The target was an ABM domain-containing protein. Its binding site combined helices, strands and connecting loops, with many nonpolar and aromatic side chains alongside several charged ones.

Target sequence: MLFTQTPAPPYYAVIFTSKRTNVEQKQYDAAAQKMEELAKDLDGFLGIESVRDEHGVGITVSYWDSLEAIKEWKAHTAHQRVQKKGKKDWYESYTTRICKVEHAYTNKDSLLEQEADE

Starting design, a helical minibinder of 78 residues: MDLKEVIEELKNTDDYDEAVDIVEDAIEELESDDEGQEFFDLLVEPAKENLKKFFPLLKVFMAVKLGNPDFYGAFFGH

The two are predicted to dock like this:
């Protein structure tokens, strides 16, 4: 997994930490990679980084250019029928945090876009 | 089940909740993992030209059929 490039702050990060109830097999990695490739073209989406260990503990961080983009994403995924069809037990626990990124720095210039001069 | 007809029905459906119902109903009728992979691949093609409509449907597929809710994850929980 390559780390994503993000623009000059400010922007927003959605941090999802979780523990899966079951460790899933790795044969789904190709579908997840395809989803990441498609996501690059979503309006307001800046990038996503995700890891999950062999014990089912995971961290996913998605980056957005606005709170409005996050709200739109959440609205599209809040279909209660999906939750009722038995997928609500995917996680033993999870926490979601929505953060404003005010500063960023890196040792790899390719991971951050430079601020444009006026 | 004719997956190409399901895709055409999805292309002609503008209501998000109805489209999700179509995807979920198709998933319940899948008979094999190979058919599931075919459905995913068929959903990806129109997403390349209409991402706003089809990316949310792919998220449903990832969560419901593939058991990978991480593209849904921040918004499944409370």
């Amino acid at each position: 997994m390559l780390f994503t490039q993000t623009p000059a702050p400010p922007y927003y990060a959605v941090i999802f930490t979780s523990k899966r109830t079951n460790v899933e097999q790795k044969q789904y990695d190709a579908a997840a990679q395809k989803m990441e490739e498609l996501a690059k073209d979503l309006d307001g989406f800046l990038g996503i980084e995700s890891v999950r260990d062999e014990h089912g503990v995971g961290i996913t961080v998605s980056y957005w250019d606005s709170l409005e983009a996050i709200k739109e994403w959440k609205a599209h995924t809040a279909h209660q029928r999906v939750q009722k069809k038995g997928k609500k037990d995917w996680y033993e626990s999870y926490t979601t945090r929505i953060c404003k990124v005010e500063h960023a720095y890196t040792n790899k210039d390719s991971l951050l876009e430079q601020e444009a001069d006026e | 089940m004719d997956l190409k007809e399901v895709i055409e029905e999805l292309k002609n459906t503008d209501d998000y909740d109805e489209a999700v119902d179509i995807v979920e109903d198709a998933i319940e009728e899948l008979e094999s993992d190979d058919e599931g992979q075919e459905f995913f691949d068929l959903l990806v093609e129109p997403a390349k030209e209409n991402l706003k409509k089809f990316f949310p449907l792919l998220k449903v597929f990832m969560a419901v059929k593939l058991g990978n809710p991480d593209f849904y994850g921040a918004f499944f929980g409370h």

All structures and outcomes here were computed predictions, and real binding may differ. At the start, the binder's second helix presented acidic side chains to target Arg81, while its third, fourth and fifth helices made mostly nonpolar contacts. Each design swapped one or more binder residues in the baseline, meaning the best design up to that point.

The first design was Leu58→Tyr, in the binder's fourth helix, where the leucine rested against target Met35. Predicted affinity fell sharply. The model could not place this binder with confidence, so no new contacts could be read from it. A rigid ring with a polar tip was probably hard to fit into a space that had suited leucine.

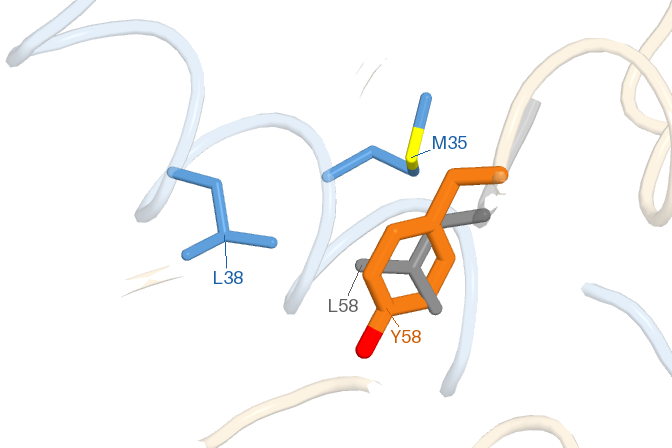
Leu58→Tyr beside target Met35 and Leu38, with the old side chain in gray, the new one in orange and target residues in blue. Each close-up shows one of several predicted models, with close polar atoms joined by dashes; the text goes by what most predictions agree on, which may be fewer bonds.

Phe40→Ala/Asp70→Leu/Phe75→Leu altered two helices. In the third, Phe40 lay against target Ala31 and Lys34. In the fifth, Asp70 formed a salt bridge with target Arg52 and a hydrogen bond with target Tyr91, and Phe75 met target Trp73. The design ranked worse. The binder shifted, with Ala40 only grazing target Ala31, Leu70 meeting target Ile48 and Trp73, and Leu75 meeting target Thr77. These contacts apparently did not make up for two aromatic rings and a charge pair, though no single swap could be blamed.

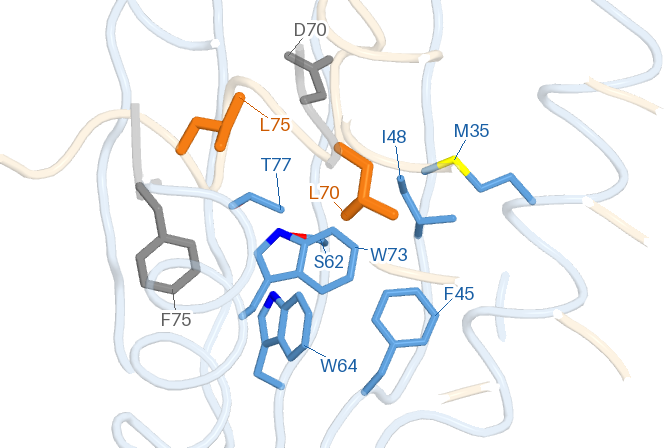
Asp70→Leu/Phe75→Leu near target Ile48, Trp73 and Thr77, with the old binder laid onto the new pose.

Lys52→Ala shortened a fourth-helix lysine that only brushed target Glu72. Predicted affinity stayed about level, and the baseline was retained. The alanine made similarly faint contact with target His76, suggesting that this side chain contributed little in the starting pose.

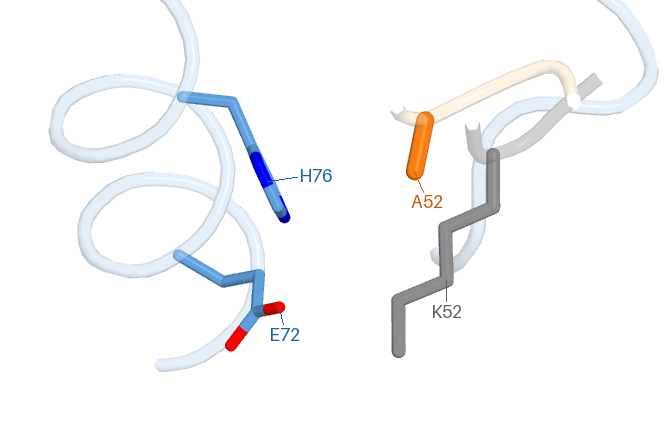
Lys52→Ala with target Glu72 and His76.

With Leu58→Glu, an acid replaced the leucine lying against target Met35. This design was far inferior by the score and yielded no reliable binding pose. Burying a charge beside methionine would cost favorable interactions with water. Taken with the tyrosine result, this suggested that the position needed a nonpolar side chain of moderate size.

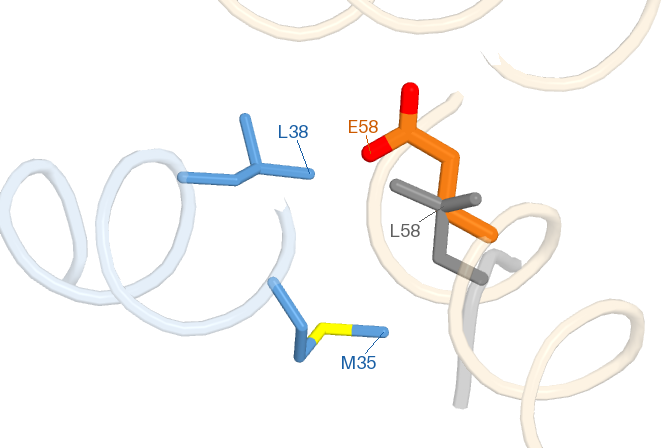
Leu58→Glu next to target Met35 and Leu38.

In Lys48→Phe/Phe55→Leu/Ala74→Lys, two of the original residues were marginal: Lys48 just reached target Leu38, and Ala74 skimmed target Val14 and Phe16. Phe55, in the fourth helix, nestled among target Met35, Leu38, Ala39, Leu42 and Trp73. The combination was expected to reduce affinity greatly, and no dependable complex emerged. Shrinking the well-surrounded phenylalanine was a plausible cause, but so was putting a charge near the target's nonpolar strand residues.

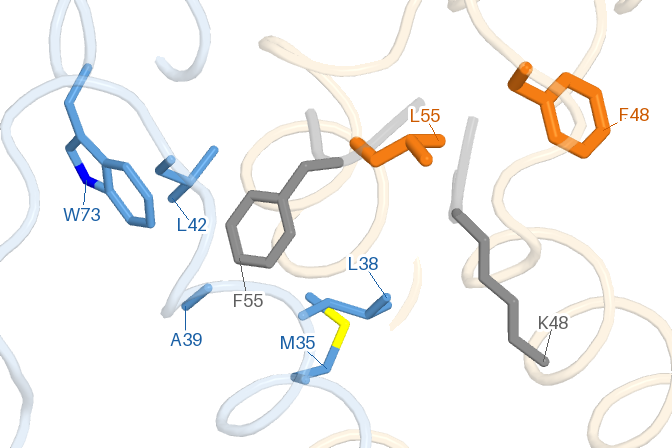
Lys48→Phe/Phe55→Leu laid onto the earlier design's pose, near target Met35, Leu38, Ala39, Leu42 and Trp73.

Gly73→Met added a side chain in the fifth helix, where glycine had scarcely contacted target Phe16 and Tyr91. The design ranked about the same and was not adopted. Methionine reached both of those residues as well as target Lys87 and Tyr94, and further contacts appeared elsewhere. The extra packing did not explain the flat result.

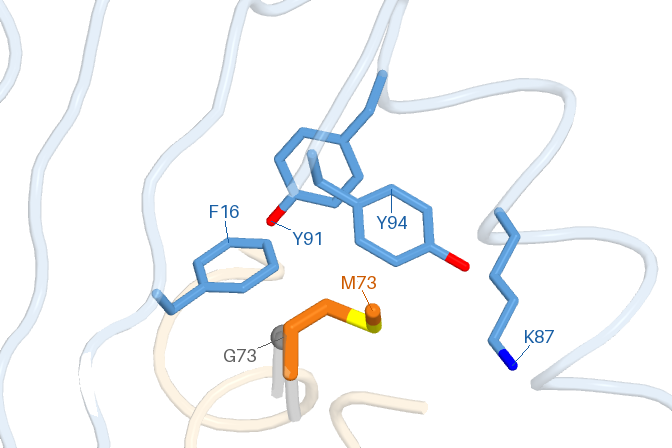
Gly73→Met among target Phe16, Lys87, Tyr91 and Tyr94.

Ala63→Phe enlarged a fourth-helix residue that sat against target Trp90. Predicted affinity hardly moved, so alanine stayed. The ring kept that contact and added target Val82 and Gly86. There seemed to be room for bulk here, but little to gain from it.

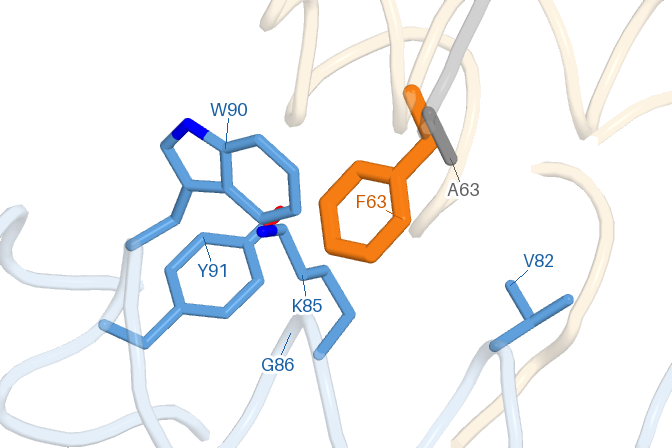
Ala63→Phe with target Val82, Gly86 and Trp90.

Lys59→Ala trimmed another fourth-helix residue, one that leaned on target Thr77. The swap was expected to enhance affinity, and this design became the baseline. Alanine itself barely reached target Met35, but the binder shifted, and its Lys52 now lay against target Trp73 and made a backbone hydrogen bond with target His76. The long, charged side chain at position 59 may have obstructed a better fit, in which case the benefit came through other residues.

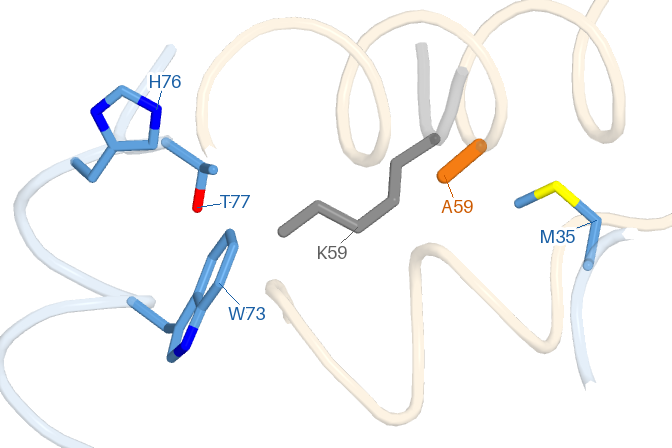
Lys59→Ala near target Met35, Trp73, His76 and Thr77.

On this Ala59 baseline, Lys52→Ser replaced the lysine that now contacted target Trp73 and His76. The two designs were roughly equal by the score, and lysine was kept. Serine held on to target Trp73 but lost His76, while binder Asp17 and Pro56 lost their packing with target His79 and Thr77, respectively. As with the earlier alanine, the lysine side chain appeared dispensable.

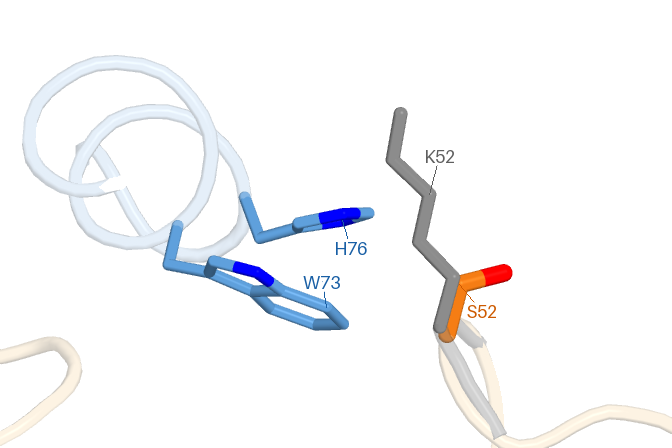
Lys52→Ser beside target Trp73 and His76.

Glu24→Asp/Leu58→Trp/Asp70→Leu changed a second-helix acid paired with target Arg81, the leucine on target Met35, and the aspartate linked to target Arg52 and Tyr91. The design ranked far worse. Asp24 preserved its salt bridge, but Leu70 made only glancing contacts. Trp58 spread across target Lys34, Met35 and Leu38, while binder Phe40 and Val44 lost their hold on that lysine. Crowding by tryptophan would fit the other results at position 58, although losing the polar links of Asp70 could also have mattered.

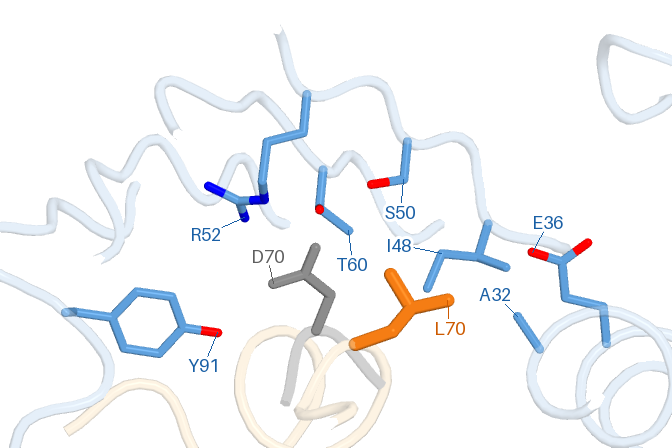
Asp70→Leu amid target Glu36, Ile48, Arg52 and Tyr91.

Next came Val64→Glu/Asn68→Asp/His78→Asn. In the baseline, Val64 of the fourth helix lightly touched target Trp90, the loop residue Asn68 grazed target Arg20, and the terminal His78 made a backbone hydrogen bond with target Lys74. Predicted affinity rose, and all three swaps were carried forward with Ala59. Glu64 formed a salt bridge with target Lys85, Asp68 remained peripheral, and Asn78 settled against target Gly86, Tyr91 and Tyr94. The new charge pair and the relocated tail were both plausible contributors, but their effects could not be separated.

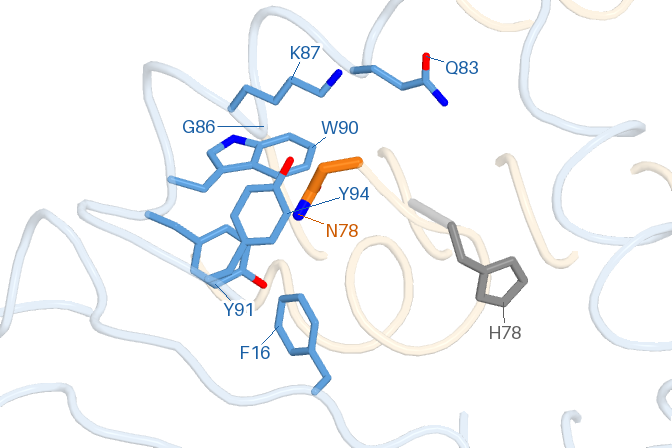
His78→Asn near target Gly86, Tyr91 and Tyr94, with the old binder laid onto the new pose.

Phe40→Met exchanged the third-helix ring that covered target Ala31, Lys34 and Met35 for a flexible chain. By the score, the result was inferior. Methionine retained only target Ala31, and binder Glu64 lost its salt bridge, although binder Asp41 gained one with target Lys34. A broad, flat ring probably covered this stretch of target helix more effectively.

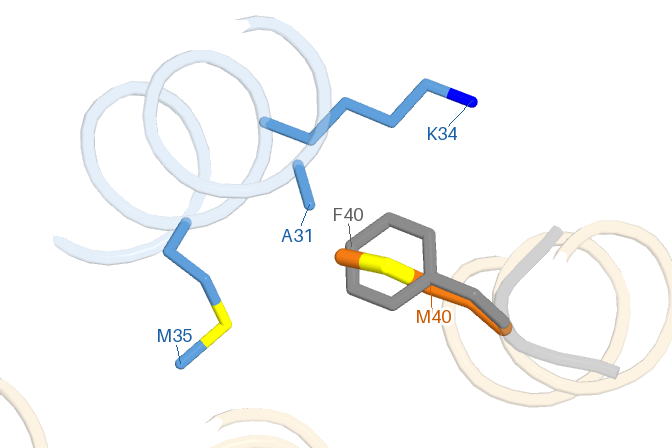
Phe40→Met against target Ala31, Lys34 and Met35.

Pro56→Ser/Glu64→Gln/Asn78→Tyr involved a fourth-helix proline resting on target Trp73 and Thr77, the glutamate paired with target Lys85, and the terminal residue on target Gly86, Tyr91 and Tyr94. Together they were expected to reduce affinity. Ser56 made only faint contacts, Gln64 had no consistent partner, and Tyr78 kept the two target tyrosines. Losing the proline's packing or the salt bridge may have outweighed new contacts made by binder Asp33 and Gln37.

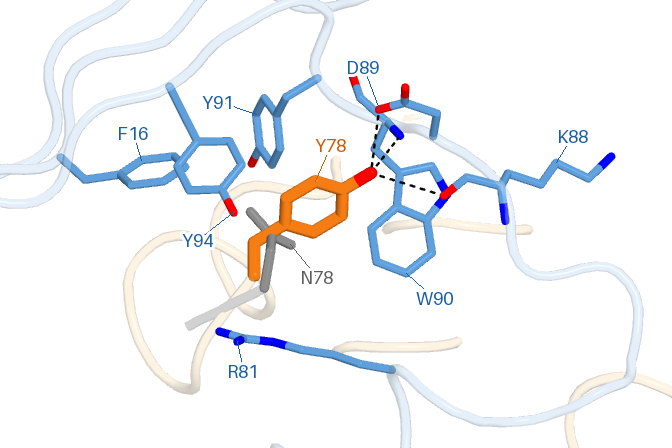
Asn78→Tyr with target Phe16, Trp90, Tyr91 and Tyr94.

Phe55→Glu put an acid in place of the ring that lay among target Met35, Leu38, Ala39 and Leu42. A steep fall in predicted affinity followed. The binder shifted, and the glutamate contacted target Trp73 instead of those four residues. This single swap suggested that the nonpolar patch needed a hydrophobic partner and offered nothing to compensate a buried charge.

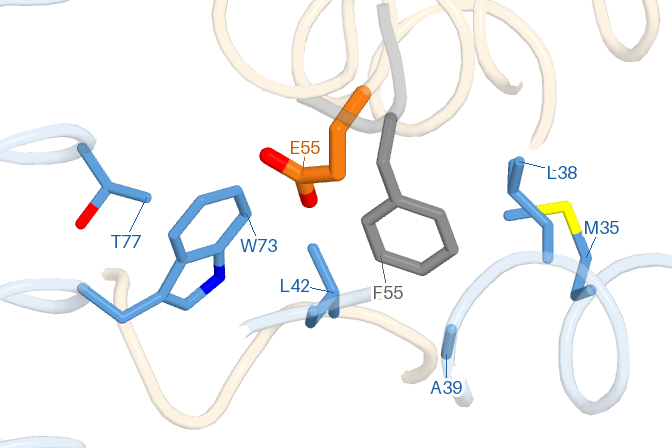
Phe55→Glu near target Met35, Leu38, Ala39, Leu42 and Trp73.

Met62→Ala cut back a fourth-helix side chain spanning target Ala31, Ala32 and Met35. It ranked worse than the baseline. Alanine was left with a trace of contact to target Met35, so the length of methionine had probably filled the space over the two small target alanines.

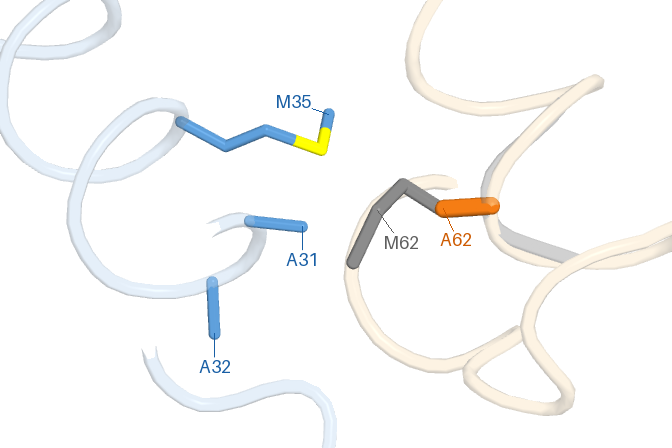
Met62→Ala facing target Ala31, Ala32 and Met35.

In the fifth helix, Phe76→Asp replaced a ring lying against target Trp73 and Thr77. Predicted affinity fell. Aspartate only skirted target Thr77 and Gln83, and the neighboring binder residues Phe75 and Asn78 also lost some packing. A short, charged side chain was likely a poor substitute beside the target's tryptophan.

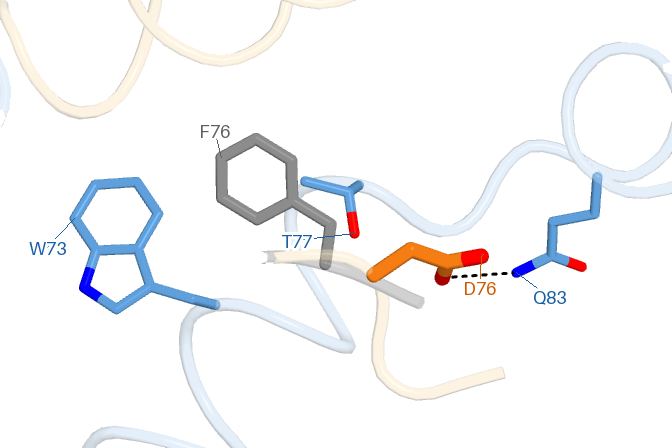
Phe76→Asp with target Trp73, Thr77 and Gln83.

Tyr72→Phe removed just the hydroxyl from a fifth-helix ring that contacted target Val82 and Trp90. The design was inferior by the score. Phenylalanine kept both partners, while binder Asn78 lost contact with target Gly86 and binder Asp17 gained a hydrogen bond to target His79. These changes gave no clear explanation, though the hydroxyl may have had a useful polar role.

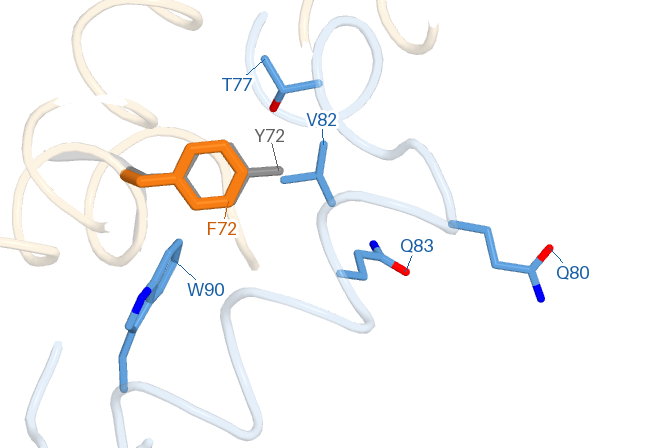
Tyr72→Phe among target Thr77, Val82, Gln83 and Trp90.

Gly77→Leu added a side chain to the binder's tail, where glycine had made slight contact with target Lys74 and Gln83. This design ranked better and became the baseline. Leucine tucked against target Phe16, Gln83, Gly86, Tyr91 and Tyr94, taking over some packing from binder Asn78, and made a backbone hydrogen bond with target Lys74. Target Gln83 also gained a hydrogen bond with binder Tyr72 and backbone hydrogen bonds with binder Phe76 and Asn78. The leucine probably anchored the tail in an aromatic hollow and helped align its neighbors.

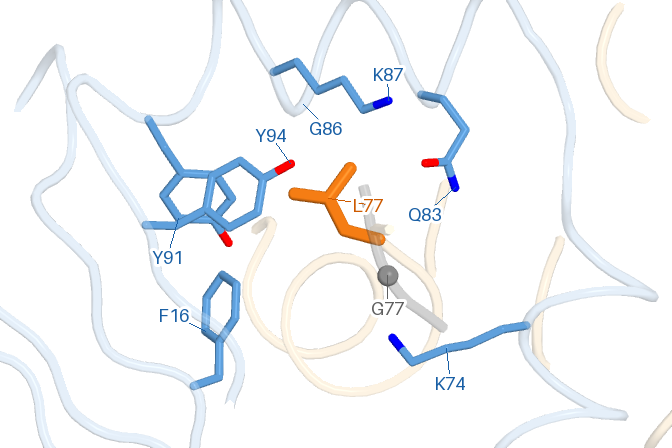
Gly77→Leu with target Phe16, Lys74, Gln83, Gly86, Tyr91 and Tyr94.

That design was the best overall, carrying Lys59→Ala/Val64→Glu/Asn68→Asp/Gly77→Leu/His78→Asn. It ranked far better than the start, and its interface was predicted with confidence.

Final sequence: MDLKEVIEELKNTDDYDEAVDIVEDAIEELESDDEGQEFFDLLVEPAKENLKKFFPLLAVFMAEKLGDPDFYGAFFLN

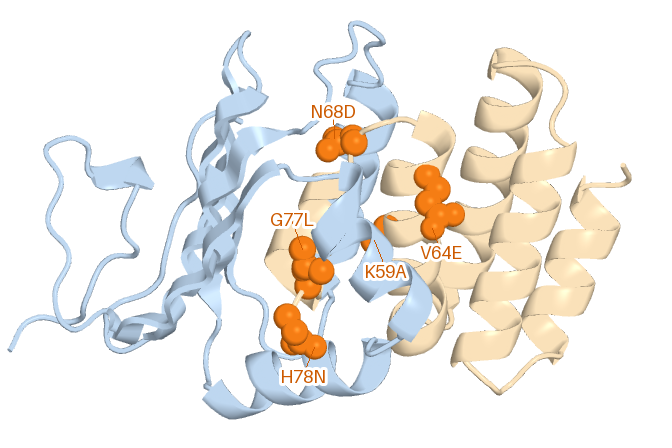
The whole final complex, with the target in pale blue, the binder in pale orange and the side chains that differ from the start as orange spheres.

The predictions favored a binder that covered the target's helical face from Ala31 to Leu42 with well-fitted nonpolar side chains: phenylalanine at binder positions 40 and 55, leucine at 58 and methionine at 62. Elsewhere they favored Phe76 against target Trp73, tyrosine over phenylalanine at binder position 72, a small residue at 59, and leucine at 77 among target Phe16, Tyr91 and Tyr94. Around this core, the best design paired binder Asp21, Glu24, Glu64 and Asp70 with the target's basic Arg81, Lys85 and Arg52, although no single swap isolated the value of those salt bridges.

The predictions disfavored acids at binder positions 55, 58 and 76, large rings at 58, and slimmer side chains at 40 and 62. They were largely indifferent to shortening binder residue 52 or enlarging 63 and 73, so added contact alone was not enough to raise predicted affinity.